User: The target is a DUF1492 domain-containing protein.

Target sequence: MRPKDYLSQVRHIDNEIDSKIKLLEDLRARAMSIGSLEVKDKVQSSGGLDFSDWMDRYVDLQKEVTDKVDELIDLKQRIISQIDRMENPLYRLILVSRYLRDMRLGEIAARYNYNYGYIKNAHGNALLEFKEKNPEVFHD

Starting binder: SVRERLARHLRDFASFSPDELPGQAERNARRLQIMFDPNKPRIPDAGLRAAVERFFEEIAAFLESPEDPERLIERAREVADLAAR

Expert: All structures and effects here come from computational predictions of the interface, not from measurements.

User: The first step is D12E+R27F+K40N. Binder Asp12 contacts target Ile73 and Lys76, Arg27 salt-bridges target Asp14 and Asp18, and Lys40 has no steady partner. Good idea or bad idea?

Expert: Bad idea; predicted binding drops sharply, and no reliable complex emerges. Losing Arg27's charge may matter, but the changes come together.

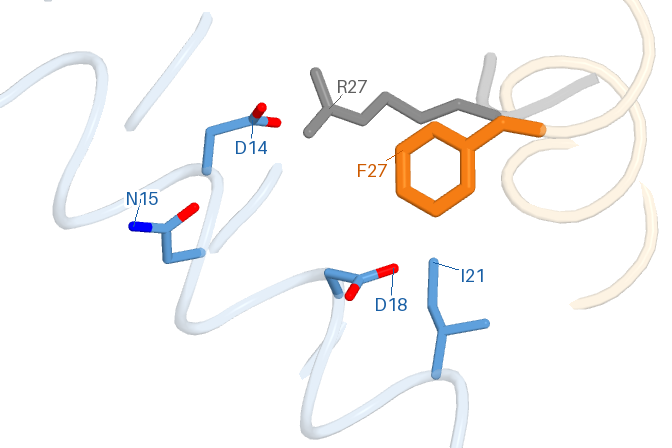
R27F near target Asp14 and Asp18, with the old side chain gray, the new one orange and target residues blue. Here and below, any dashes link polar atoms that lie close in one sampled model; the text follows the consensus of the predictions, so the two can differ.

User: Binder Met35 rests against target Thr66 and Val69. Does M35L enhance affinity?

Expert: No, predicted affinity is comparable. Leucine touches the same residues, so either nonpolar side chain seems adequate. Met35 stays.

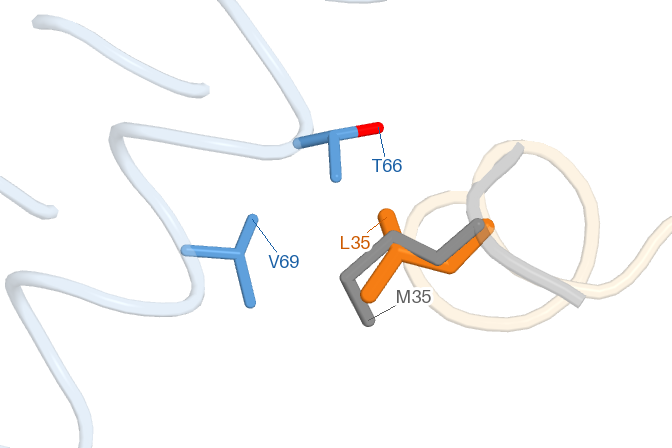
M35L beside target Thr66 and Val69.

User: Which way does R27F alone shift affinity, given binder Arg27's bridges to target Asp14 and Asp18?

Expert: Steeply downward, in the prediction. The binder relocates, with Phe27 just grazing target Asp84. A neutral ring cannot form salt bridges, which probably help anchor the second helix.

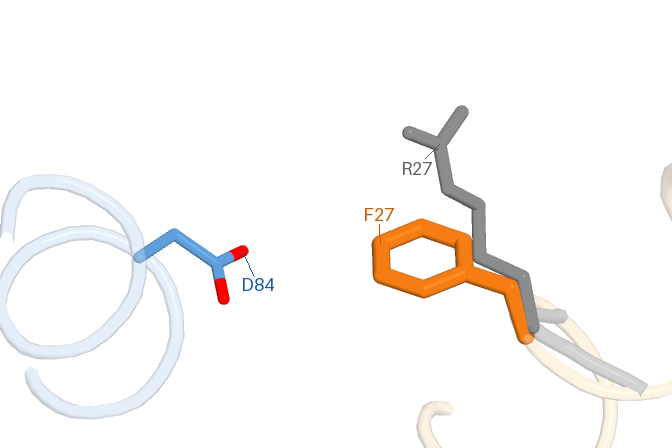
R27F with target Asp84.

User: Binder Ile34 contacts target Ile21 and Val65, and its backbone hydrogen-bonds to Gln62. Is I34V a good idea?

Expert: Yes, predicted affinity rises, making this the current lead. Valine keeps those contacts and also nestles against target Leu24 and Gln62, while binder Arg30 and Arg31 reach target Ile21. The smaller side chain may let the helix sit closer.

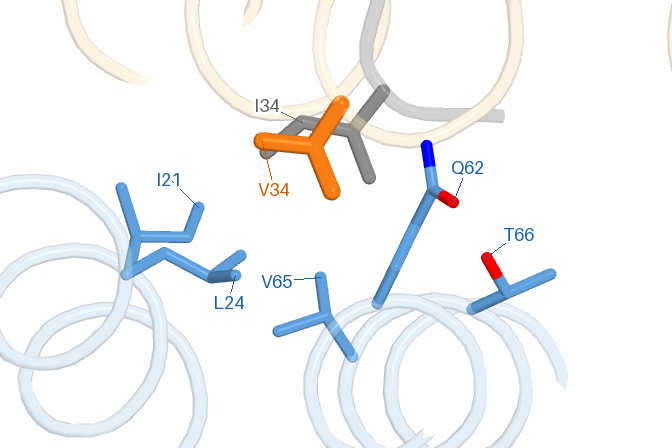
I34V among target Ile21, Leu24, Gln62 and Val65.

User: Binder Arg5 bridges to target Asp70, Arg31 to Asp14 and Asp18, and Arg42 hydrogen-bonds to Gln62. Does R5V+R31M+R42Q improve on the current lead?

Expert: No, predicted affinity is greatly diminished, with no dependable placement. Stripping positive charge from a binder facing an acidic surface is the likely cause.

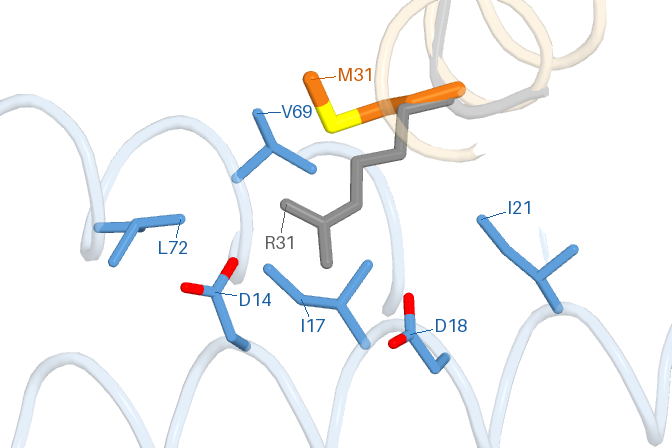
R31M near target Asp14, Ile17 and Asp18.

User: Binder Arg27 pairs with target Asp14 and Asp18, Arg30 with Glu25, and Val34 sits against Ile21, Leu24 and Val65. Predict the direction for R27Y+R30Y+V34S.

Expert: Downward; affinity likely plunges. The binder docks differently, bringing Tyr27 to target Asp84, Tyr30 to Arg111 and Tyr112, and Ser34 to Lys76 and Leu100. These contacts apparently cannot replace the lost charge pairs and hydrophobic fit.

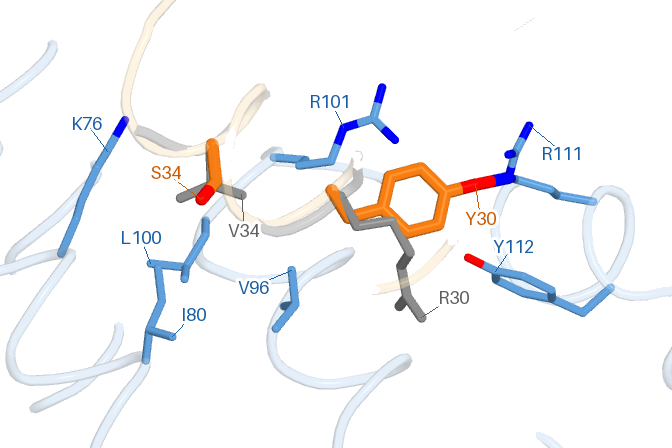
R30Y and V34S with target Lys76, Leu100, Arg111 and Tyr112.

User: Binder Arg31 bridges to target Asp14 and Asp18, hydrogen-bonds to Asp14's backbone, and lies along Ile17, Ile21 and Val69. R31L: good or bad?

Expert: Bad; predicted binding falls heavily, leaving no credible pose. Leucine could suit the nonpolar neighbors, but this spot seems to need arginine's charged tip too.

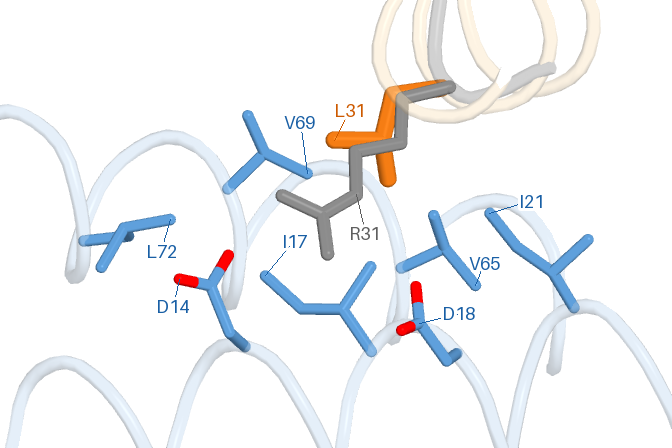
R31L near target Asp14, Asp18, Ile21 and Val69.

User: Binder Arg30 touches target Ile21 and pairs with Glu25. Is affinity enhanced by R30F?

Expert: No, computed affinity is much lower. The binder shifts, placing Phe30 against target Val96 and Arg101. The Glu25 bridge probably helps hold the original position.

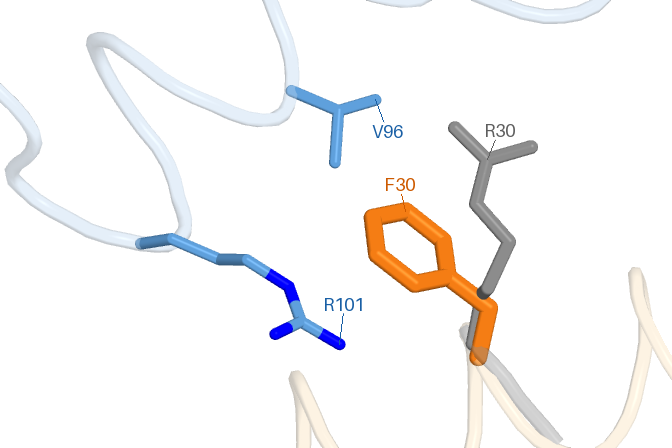
R30F beside target Val96 and Arg101.

User: Binder Arg5 pairs with target Asp70, Asp19 with Arg111, and Arg31 with Asp14 and Asp18. Where does R5K+D19Y+R31F send affinity?

Expert: Far downward, by prediction. In an altered pose, Lys5 bridges to target Asp70 and Asp74, Tyr19 has no stable partner, and Phe31 meets Ile80. Losing Arg31 could suffice, judging from R31L.

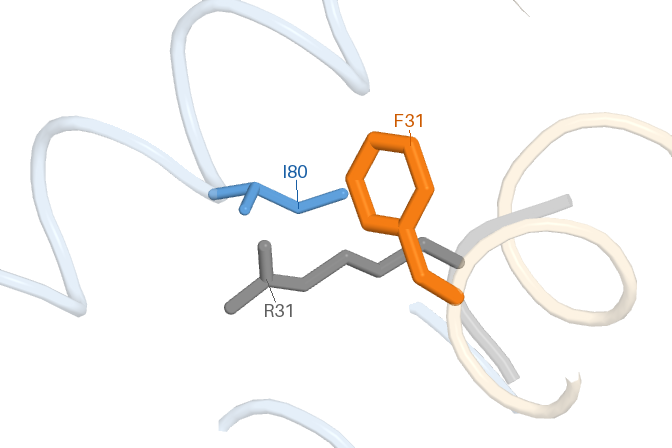
R31F beside target Ile80.

User: Binder Asp12 touches target Ile73 and bridges to Lys76, Met35 contacts Thr66 and Val69, and Asn39 makes no lasting contact. Is D12H+M35F+N39Y a good idea?

Expert: Yes, predicted affinity rises, and this becomes the current lead. His12 lies against target Ile73 and Lys76, Phe35 touches Thr66, and Tyr39 stays unengaged. Binder Arg5 gains a bridge to target Asp67 and Pro38 meets Gln62, though Val34's backbone hydrogen bond goes. Less negative charge may suit this acidic face, but no single change can take the credit.

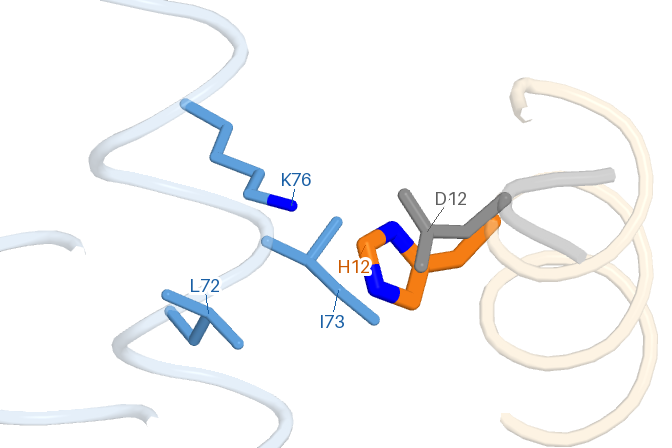
D12H near target Leu72, Ile73 and Lys76.

User: Binder Arg5 now bridges to target Asp67 and Asp70. Does R5L give enhanced affinity?

Expert: No, predicted affinity is severely diminished, and the placement becomes uncertain. Leucine offers the aspartates no countercharge, suggesting Arg5 anchors the first helix.

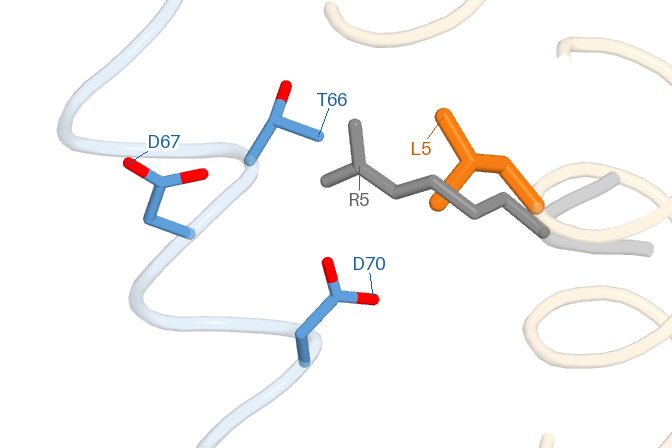
R5L near target Thr66, Asp67 and Asp70.

User: Binder Arg5 engages target Asp67 and Asp70, His12 touches Ile73 and Lys76, and Arg31 engages Asp14 and Asp18. Which direction for R5S+H12E+R31W?

Expert: Downward; affinity likely drops a long way, with no convincing complex. Arginines that proved sensitive individually are removed, so Glu12's own effect is unclear.

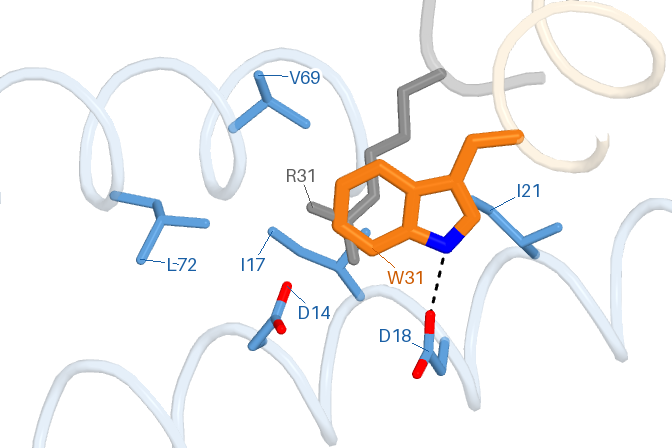
R31W near target Asp14, Ile17, Asp18 and Ile21.

User: Binder Glu20 rests on target Arg101, while Arg27 and Arg31 both contact Asp14 and Asp18. E20W+R27Y+R31K: good or bad?

Expert: Bad; modelled binding weakens greatly. Trp20 meets target Arg111, and Tyr27 hydrogen-bonds around Asp14 and Asp18. Lys31 keeps the Asp14 bridge, but neither it nor Tyr27 forms a salt bridge with Asp18. That may explain the drop, although lysine is not tested alone.

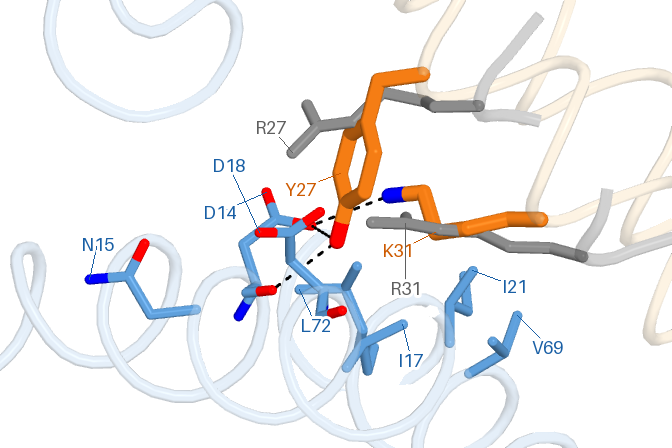
R31K and R27Y near target Asp14, Ile17, Asp18 and Ile21.

User: Binder Arg8 bridges to target Asp70 and Asp74, His12 touches Ile73 and Lys76, and Glu20 touches Arg101. Does R8Y+H12R+E20D enhance affinity?

Expert: No, expected affinity is far lower, and no trustworthy pose appears. Tyr8 gives up the salt bridges and Arg12 might repel target Lys76, but their effects cannot be separated.

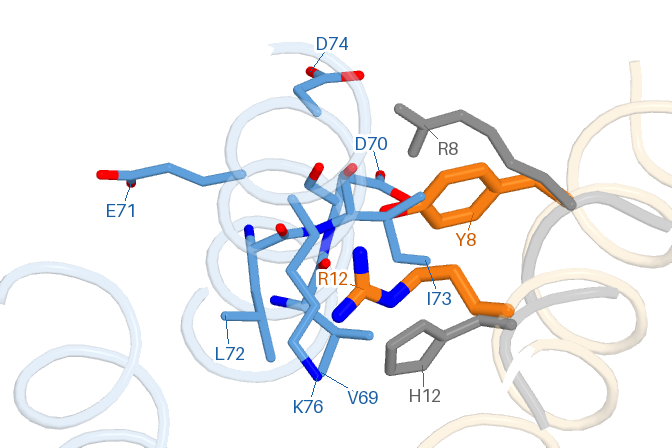
R8Y and H12R near target Asp70, Ile73, Asp74 and Lys76.

User: Binder Arg5 pairs with target Asp67 and Asp70, Asp19 with Arg111, and Arg27 with Asp18. Predict the shift for R5V+D19Y+R27Q.

Expert: Downward; affinity likely falls steeply, without a settled binding position. All the replacements are neutral, so lost charge pairing is a plausible cause.

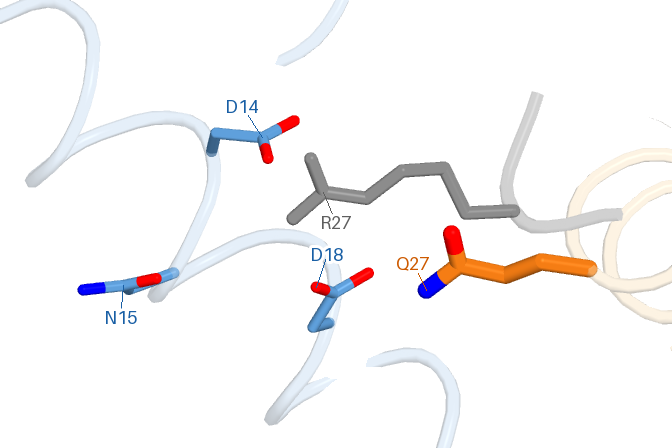
R27Q near target Asp14, Asn15 and Asp18.

User: Binder Arg5 and Arg8 pair with the target's Asp67, Asp70 and Asp74 cluster, and Glu20 touches Arg101. Is R5N+R8Q+E20Y a good idea?

Expert: No, predicted binding drops sharply, with no reliable docking. The amides can hydrogen-bond but presumably cannot stand in for positive charge. Tyr20's part is unresolved.

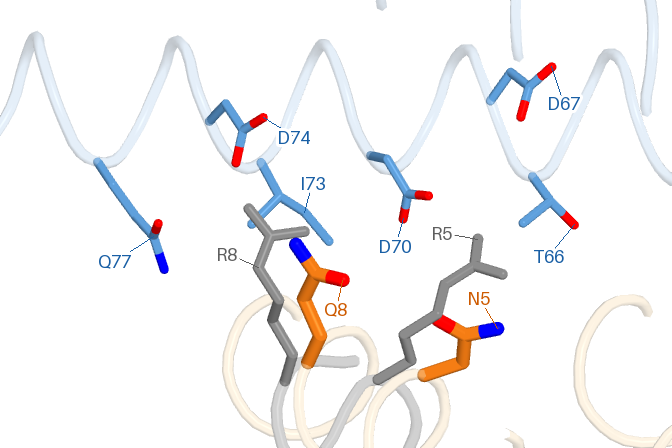
R8Q and R5N near target Asp67, Asp70 and Asp74.

User: Which design comes out best, and what does this target want?

Expert: The best carries D12H+I34V+M35F+N39Y, with a confidently modelled interface and far better predicted binding than the start.

Final binder: SVRERLARHLRHFASFSPDELPGQAERNARRLQVFFDPYKPRIPDAGLRAAVERFFEEIAAFLESPEDPERLIERAREVADLAAR

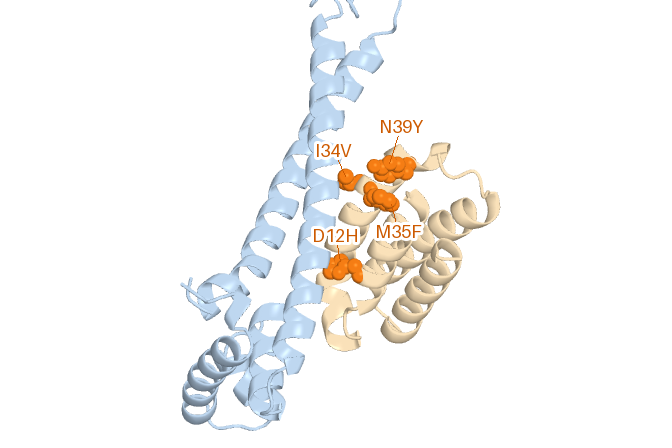
The final complex, with the target pale blue, the binder pale orange and changed side chains as orange spheres.

The predictions favor arginines facing the target's acidic helices. On the binder's first helix, Arg5 and Arg8 meet target Asp67, Asp70 and Asp74. On the second, Arg27 and Arg31 cover target Asp14 and Asp18, and Arg30 meets Glu25. Single changes support positions 5, 27, 30 and 31, while Arg8 is only changed in combination.

Beside these charges, the predictions prefer compact valine over isoleucine at binder position 34, against target Ile21, Leu24 and Val65. Position 35 accommodates methionine, leucine or phenylalanine by target Thr66. Binder His12 fits against target Ile73 and Lys76, though its individual benefit is unknown. Above all, the predictions argue against swapping the anchoring arginines for neutral side chains, whether aliphatic, aromatic or polar.